Researcher: The target is a tetratricopeptide repeat protein from Thermoactinomyces, possibly just one domain of it.

Target sequence: MSEFEMNSSLAEKITKLNEEGVHEEEIERFLDQHLIKYPDDVEAWVRLGVLVFEPPIGDFEKSVDCLRKAVEVKPDCLEALLILMRMQYTAYAEIDEDVYKLLHHYQPRSREERSLIEFAKAWYFECKKMDEEYARHLEKSITVYPKYVLNYIALGNYYEEKGQKEKAKSLFLKGMKNVRQIYRVNGGLDPLVFDYHEYINEKIKGIHLSLSSVTYKLIKEGVN

Starting minibinder: LKYKLPKMRFEWAENPDGEMQWILVYVNDEDDPEISEEEKEHHRVVLRRASEFFGIPVVPESER

This is the structural model for those sequences.
Amino acid sequence: MSEFEMNSSLAEKITKLNEEGVHEEEIERFLDQHLIKYPDDVEAWVRLGVLVFEPPIGDFEKSVDCLRKAVEVKPDCLEALLILMRMQYTAYAEIDEDVYKLLHHYQPRSREERSLIEFAKAWYFECKKMDEEYARHLEKSITVYPKYVLNYIALGNYYEEKGQKEKAKSLFLKGMKNVRQIYRVNGGLDPLVFDYHEYINEKIKGIHLSLSSVTYKLIKEGVN
Amino acid sequence: LKYKLPKMRFEWAENPDGEMQWILVYVNDEDDPEISEEEKEHHRVVLRRASEFFGIPVVPESER
């Protein structure tokens, strides 16, 4: 809703700082000071967490802490849950059980949300080394909403590891088809915004959760 | 969390083709006898997942 942004839009202030060409550390300091005054600003916690996770800052511990703060303030914020789980998955190779439970109890409002939730559940079970649960949630993610990419790649890798190369190839090809469709829709610009990244970037204006090397490899190899 | 993060940082670096890119530089702990094999494996997972997340090369500090 536009009133959500109206009187003191955080997005507008960050956009202005970016237009002035300030370094990421200056934006970090701005957000630090903002959060001292407004410690319940979920959007600001999420923005700070993403900012410090990315190059050049790369403070993964601070990033996870910020996202945990966001989830503590608003436990039903799907954006924050997805980012937190992905950051824990990436930086710690572990996802906290309490965070998983919050995701599990979230009521999805669309097929897209249901698919992203199933995909994030797969991240949790991968960390737990529960292969069958991992694959089952990937399959559900695909079935509920077949237009994402990273879930196809992950399931393809799973079947390839199990020696089912034909099934893996089929899944990679379907993921590649979806990459091409996303590329076409986005005007041939950088198509590195997929799945939970696209969802988050749409929901939080001016936030750019970046890159997956898998997506880049698919574009590079799939164009051939 | 059970293990500390591997020591790593982003670096803006020129590749052999003359193009600038981000790389992830890390301190290799494979030969450190004070780090358990479980923690070394955990570091390898984190470094791989970070490389995949950012789509950038991982380079040991000894090669910098």

Where is the site?

Modeller: It spans helices and loops, mainly target residues 53–61 and 86–96. The binder faces it with a helix, two strands and its N-terminal loop. All structures and binding outcomes here are model predictions, not measurements.

Researcher: The first trial puts lysine in place of the binder's strand residue Phe10 and tyrosine in place of its helical Phe54. Both phenylalanines contact target Glu54, Pro55 and Phe60. Does this make a weaker binder in the prediction?

Modeller: Yes, far weaker. No reliable pose emerges. A charged lysine probably suits this largely nonpolar patch poorly, though either mutation could be responsible.

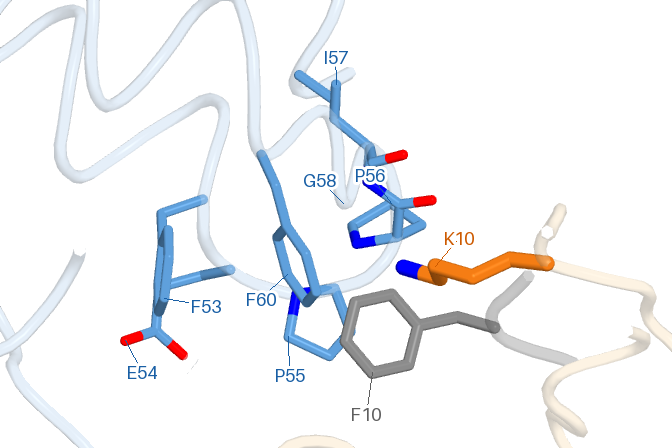
Lysine in place of Phe10 near target Pro55 and Phe60, with the old side chain gray, the new orange and target residues blue. Only one of the repeated predictions is pictured each time, with dashes for its possible hydrogen bonds; some don't hold up in repeat predictions, and the text doesn't count them.

Researcher: Next come methionine in place of Leu5, which lies against target Ala91 and Tyr92, and glutamine in place of Phe10. Say whether they raise predicted binding.

Modeller: They don't; they lower it sharply. Met5 trades target Ala91 for Phe60, while Gln10 retains only Pro55. Losing the ring's broad coverage is the likelier cause.

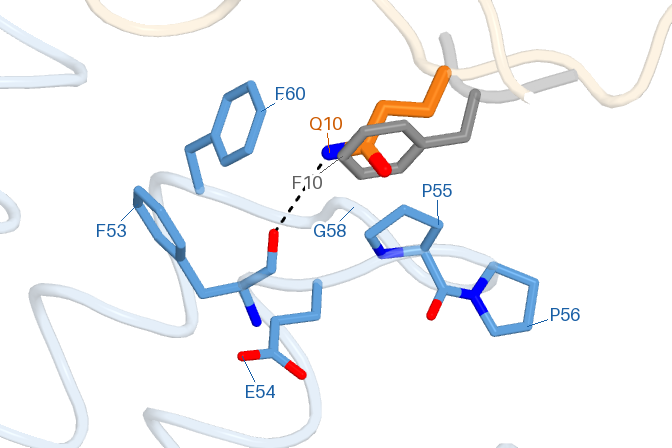
Glutamine in place of Phe10, with target Glu54, Pro55 and Phe60.

Researcher: In the binder's helix, take asparagine in place of Ala50, asparagine in place of Phe53 and proline in place of Phe54. Ala50 grazes target Thr90, and Phe53 meets target Phe53, Arg86 and Thr90. Before I order this, does it hurt predicted binding?

Modeller: Yes, badly. The pose shifts, with the asparagines hydrogen-bonding to target Arg86 and the Thr90 backbone. Those bonds probably cannot repay the lost aromatic packing, and proline may distort the helix.

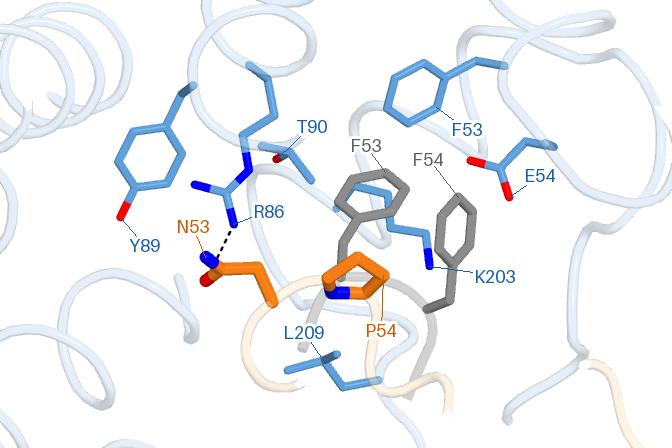
Proline in place of Phe54 and asparagine in place of Phe53, with target Phe53, Arg86 and Thr90.

Researcher: Could tyrosine in place of Phe54, with tyrosine in place of Gly55, a loop residue brushing target Ser212 and Ser213, cost some modelled grip?

Modeller: Yes, the grip loosens greatly. Tyr54 keeps the old contacts and hydrogen-bonds to the target's Phe53 backbone, while Tyr55 reaches target Ser213 and Tyr216. The contacts don't readily explain the drop; perhaps the loop needs glycine's flexibility.

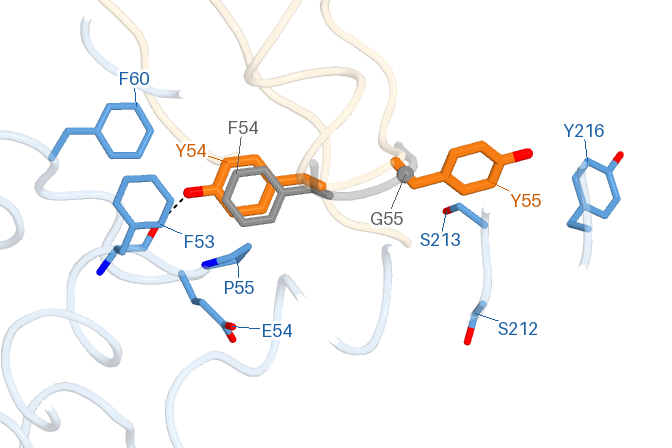
Tyrosines in place of Phe54 and Gly55, with target Phe53, Ser213 and Tyr216.

Researcher: Now try aspartate in place of Glu34, a loop residue without steady target contact, methionine in place of Ala50 and histidine in place of Phe54. Is the predicted binding weaker?

Modeller: No, stronger, and this becomes the running best. Met50 nestles against target Phe53, Phe60, Thr90 and Ala91. His54 gives up Pro55 and Phe60 but hydrogen-bonds to the target's Phe53 backbone, and Asp34 remains uninvolved. Methionine plausibly fills a hydrophobic space that alanine leaves empty, though no mutation is isolated.

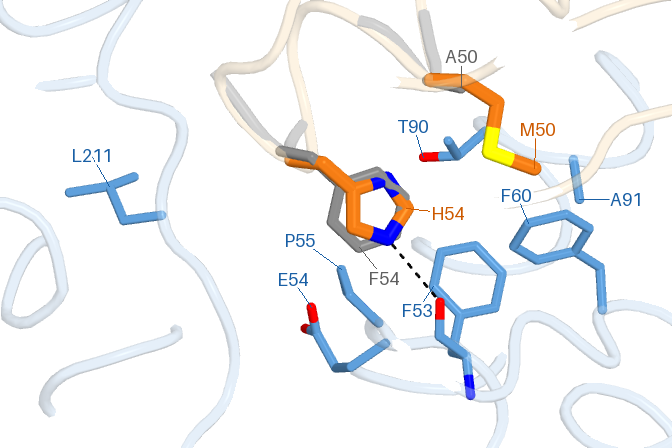
Histidine in place of Phe54 and methionine in place of Ala50, with target Phe53, Phe60, Thr90 and Ala91.

Researcher: On that design, Leu5 touches target Glu61, Ala91 and Tyr92, and the helical Val45 touches target Ala93. Say whether valine in place of Leu5 and serine in place of Val45 raise predicted binding.

Modeller: They don't; it is about flat, so neither is kept. Val5 holds the same partners and adds Phe60, while Ser45 only skims Ala93. Both positions seem to have some latitude.

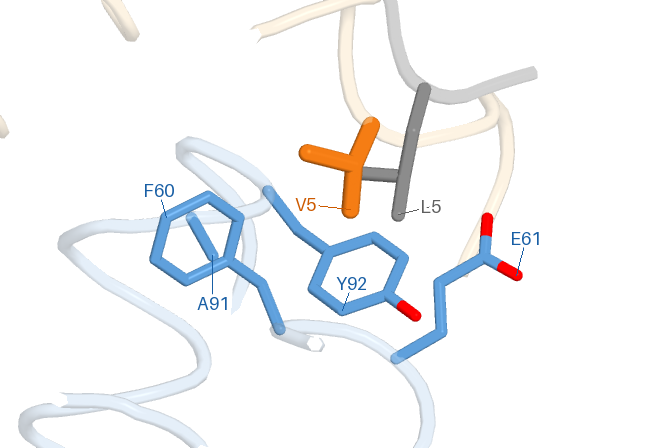
Valine in place of Leu5, with target Phe60, Glu61, Ala91 and Tyr92.

Researcher: Consider aspartate in place of Glu52, which has a backbone hydrogen bond with target Ser212, and methionine in place of Phe53. Before they go on the order sheet, do they hurt predicted binding?

Modeller: Yes, binding suffers. Asp52 preserves the bond, but Met53 loses target Arg86 and Ser210, keeping Phe53 and Thr90. A flat ring probably covers this surface better than a flexible chain.

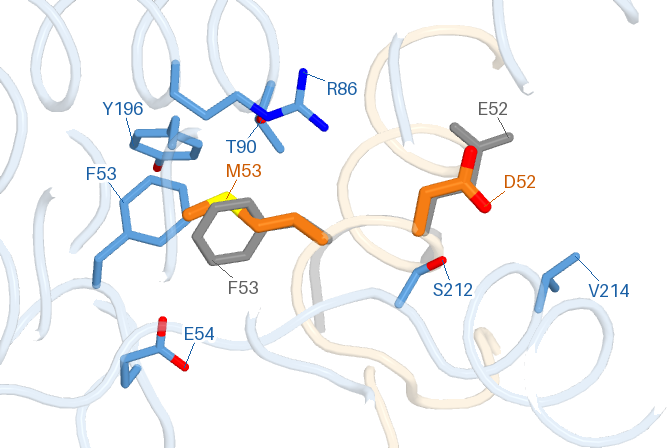
Methionine in place of Phe53 and aspartate in place of Glu52, with target Phe53, Arg86, Thr90 and Ser212.

Researcher: Could methionine in place of Leu5, tyrosine in place of Phe10 and glutamate in place of the enclosed Met50 loosen the predicted grip?

Modeller: Yes, severely, leaving no trustworthy pose. Burying glutamate's charge among nonpolar groups is a likely penalty, and tyrosine's hydroxyl may add to it.

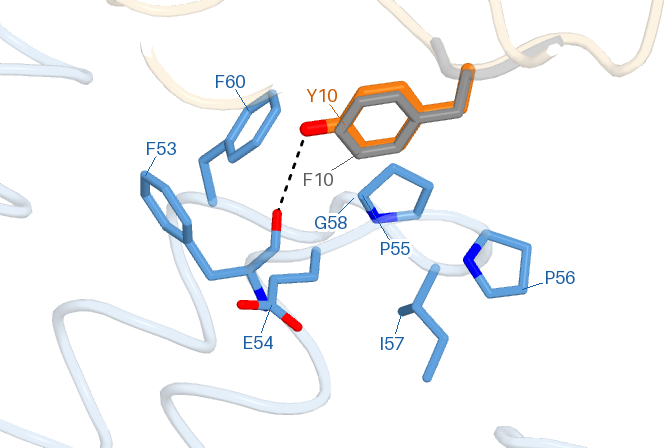
Tyrosine in place of Phe10, with target Pro55, Gly58 and Phe60.

Researcher: The binder's Trp22, on its second strand, covers target Pro55 and Pro56. Do glutamine in place of Trp22 and lysine in place of Met50 make a weaker binder, as modelled?

Modeller: Yes, much weaker. Gln22 loses Pro56, and Lys50 loses target Phe53 and Ala91. Prolines pack well against aromatic faces, and position 50 seems unsuited to either charge, so both mutations may contribute.

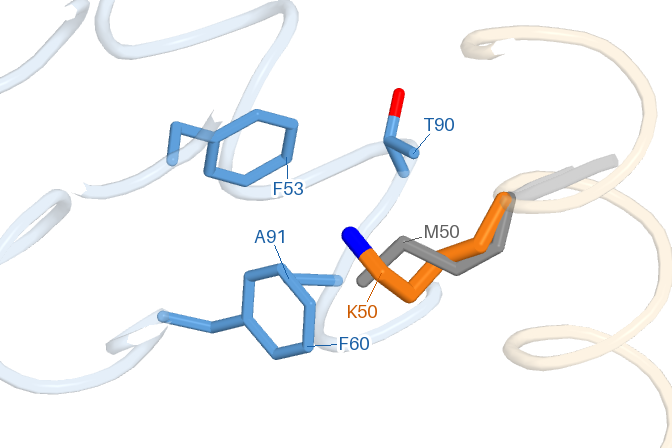
Lysine in place of Met50, with target Phe53, Phe60, Thr90 and Ala91.

Researcher: Say whether methionine in place of Leu5, beside target Tyr92, and glutamine in place of Glu52, bonded to target Ser212, raise predicted binding.

Modeller: They don't; it hardly moves, and the running best stands. Met5 adds target Phe60, and Gln52 bonds backbone to backbone with target Ser213. This suggests Met5 is not what drives the earlier losses.

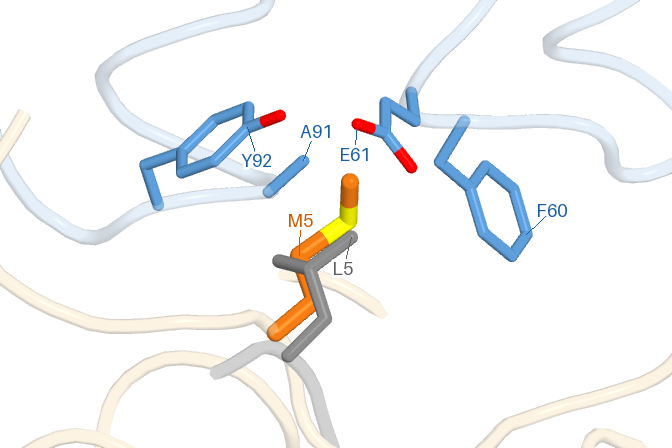
Methionine in place of Leu5, with target Phe60, Glu61, Ala91 and Tyr92.

Researcher: The binder's helical Arg49 forms a salt bridge with target Glu126, hydrogen-bonds to the Tyr89 backbone and leans on Thr90. Its Leu24, on a strand, grazes target Phe60. Before I order phenylalanine in place of Leu24, glycine in place of Arg49 and leucine in place of Glu52, do they hurt predicted binding?

Modeller: Yes, heavily, and no dependable pose remains. Glycine removes the charge pairing and tends to destabilize helices, making it a suspect, although the other mutations may matter.

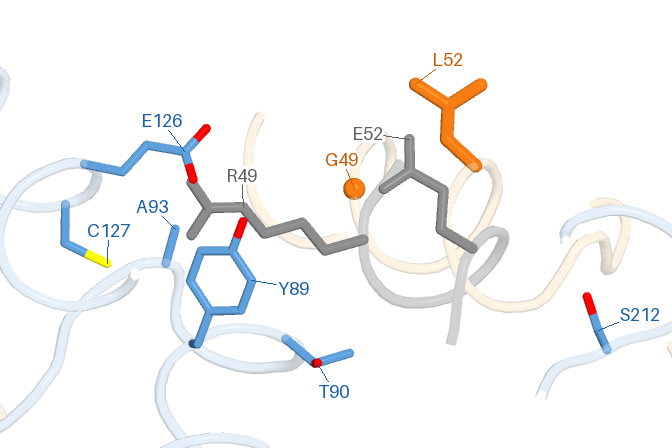
Glycine in place of Arg49 and leucine in place of Glu52, with target Tyr89, Glu126 and Ser212.

Researcher: Could isoleucine in place of Leu5, glycine in place of Arg49 and asparagine in place of Phe53 cost some predicted grip?

Modeller: Yes, the grip loosens. Ile5 swaps target Ala91 for Phe60, Gly49 scarcely reaches Thr90, and Asn53 keeps only Thr90. The missing salt bridge and ring probably account for it.

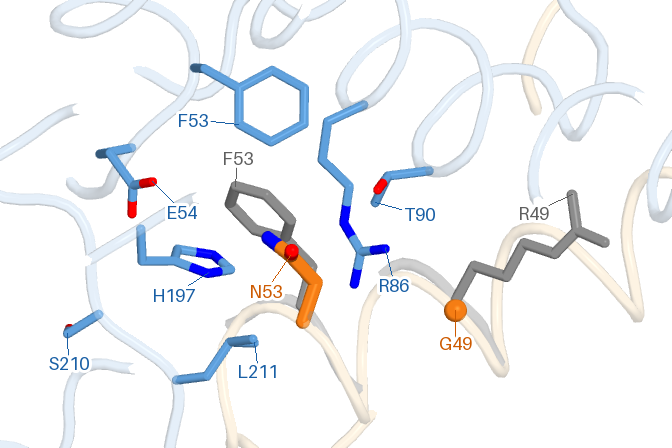
Asparagine in place of Phe53 and glycine in place of Arg49, with target Phe53, Arg86 and Thr90.

Researcher: The binder's Leu1 rests on target Tyr92. Its helical His42 hydrogen-bonds to that residue's backbone and touches target Ala93. Do methionine in place of Leu1 and asparagine in place of His42 weaken predicted binding?

Modeller: No, they strengthen it, and both join the running best. Met1 spreads across target Gln88, Tyr92, Glu94 and Asp96, and binder Lys2 gains a backbone hydrogen bond with Glu94. Asn42 keeps the Tyr92 bond but loses Ala93. A better seated terminus may help, though Leu1 makes similar contacts in other trials without a gain.

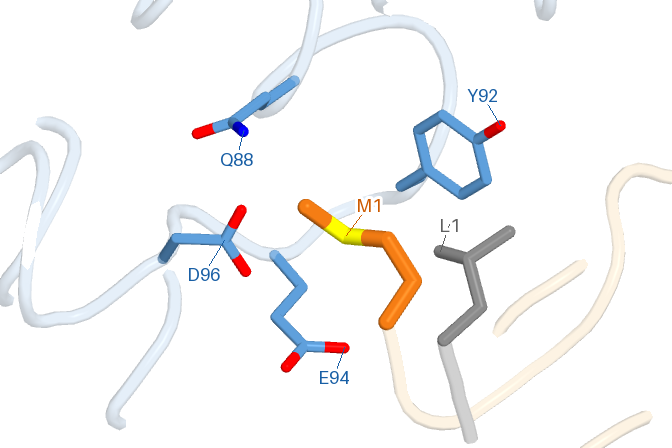
Methionine in place of Leu1, with target Gln88, Tyr92, Glu94 and Asp96.

Researcher: On this design, Phe10 still spans target Glu54, Pro55, Gly58 and Phe60, and Gly55 brushes target Ser212. Say whether histidine in place of Phe10 and leucine in place of Gly55 raise predicted binding.

Modeller: They don't; it falls steeply. The pose moves, His10 has no steady partner, and Leu55 meets target Leu150, Tyr183 and Leu211. A more polar ring at 10, bulk at 55, or both may dislodge the binder.

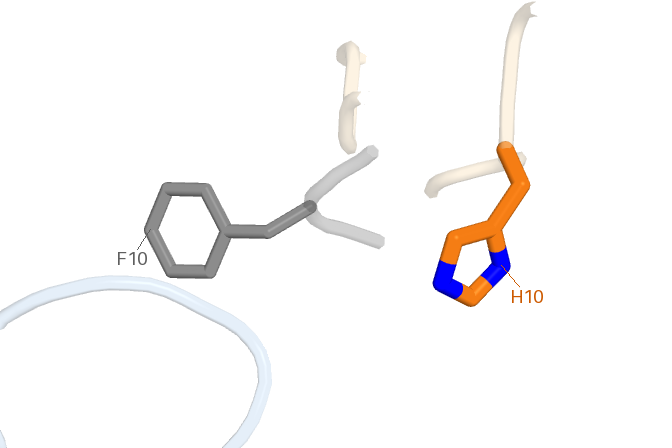
Histidine in place of Phe10, with the old binder laid onto the new pose and no target residue near enough to draw.

Researcher: Before I order leucine in place of Trp22, over the target's prolines, and methionine in place of Arg49, paired with target Glu126, do they hurt predicted binding?

Modeller: Yes, it suffers. Leu22 loses Pro56. Met49 lies against target Tyr89, Thr90 and Ala93 but lacks the salt bridge and hydrogen bonds. Hydrophobic contact alone seems insufficient at one or both positions.

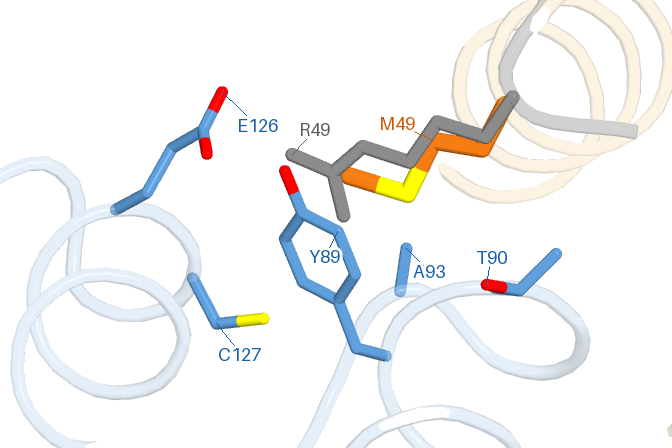
Methionine in place of Arg49, with target Tyr89, Thr90, Ala93 and Glu126.

Researcher: The binder's helical Val46 contacts target Ala91 and Tyr92. Could methionine in place of each of Phe10, Val46 and Arg49 loosen the modelled grip?

Modeller: Yes, greatly. Met46 keeps its partners, but Met10 loses target Glu54 and Phe60, and Met49 again lacks the salt bridge. Every trial replacing Phe10 fares far worse, which points to that ring, although it never changes alone.

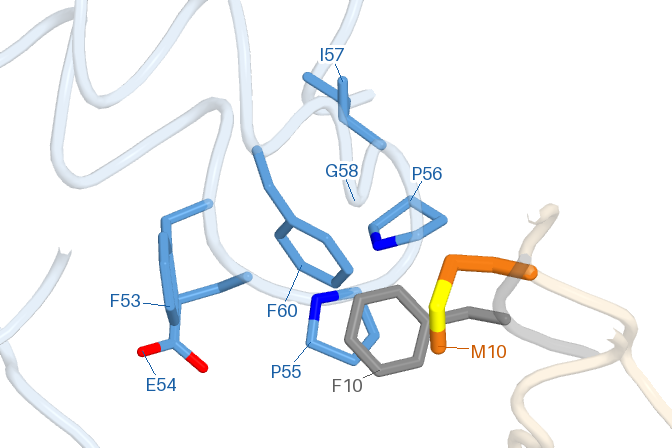
Methionine in place of Phe10, with target Glu54, Pro55, Gly58 and Phe60.

Researcher: Which design is best overall?

Modeller: The one carrying Met1, Asp34, Asn42, Met50 and His54. It is predicted to bind far better than the start, with a confidently modelled interface.

Final sequence: MKYKLPKMRFEWAENPDGEMQWILVYVNDEDDPDISEEEKENHRVVLRRMSEFHGIPVVPESER

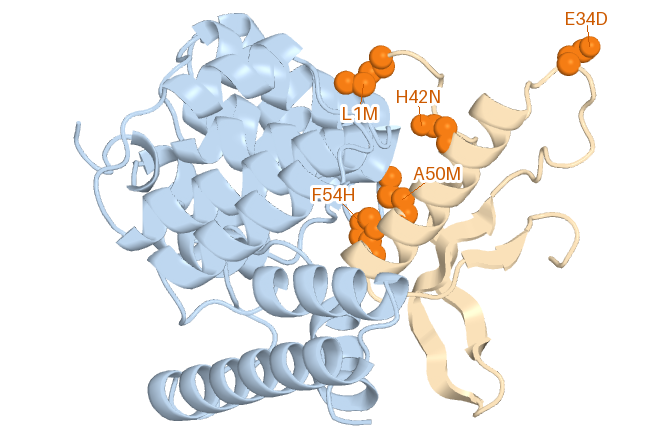
The final complex, with the target pale blue, the binder pale orange and side chains differing from the start as orange spheres.

Researcher: So what does this target want from a binder?

Modeller: The predictions favor aromatic cover for its Pro55, Pro56 and Phe60, supplied by binder Phe10 and Trp22. Along the binder's helix, they favor methionine at 50 between the target's phenylalanines and Ala91, phenylalanine at 53 against Thr90, and arginine at 49 for Glu126 and Tyr89. Binder Asn42 and His54 offer hydrogen bonds to the target backbone, while Met1 and a medium-sized hydrophobic residue at 5 flank target Tyr92.

Positions 5, 45 and 52 appear to allow some variation. The predictions argue against replacing Phe10, shrinking Trp22, removing Arg49 or binder Phe53, putting charge at 50 and adding bulk at 55. Since the mutations always come in groups, each preference remains an inference.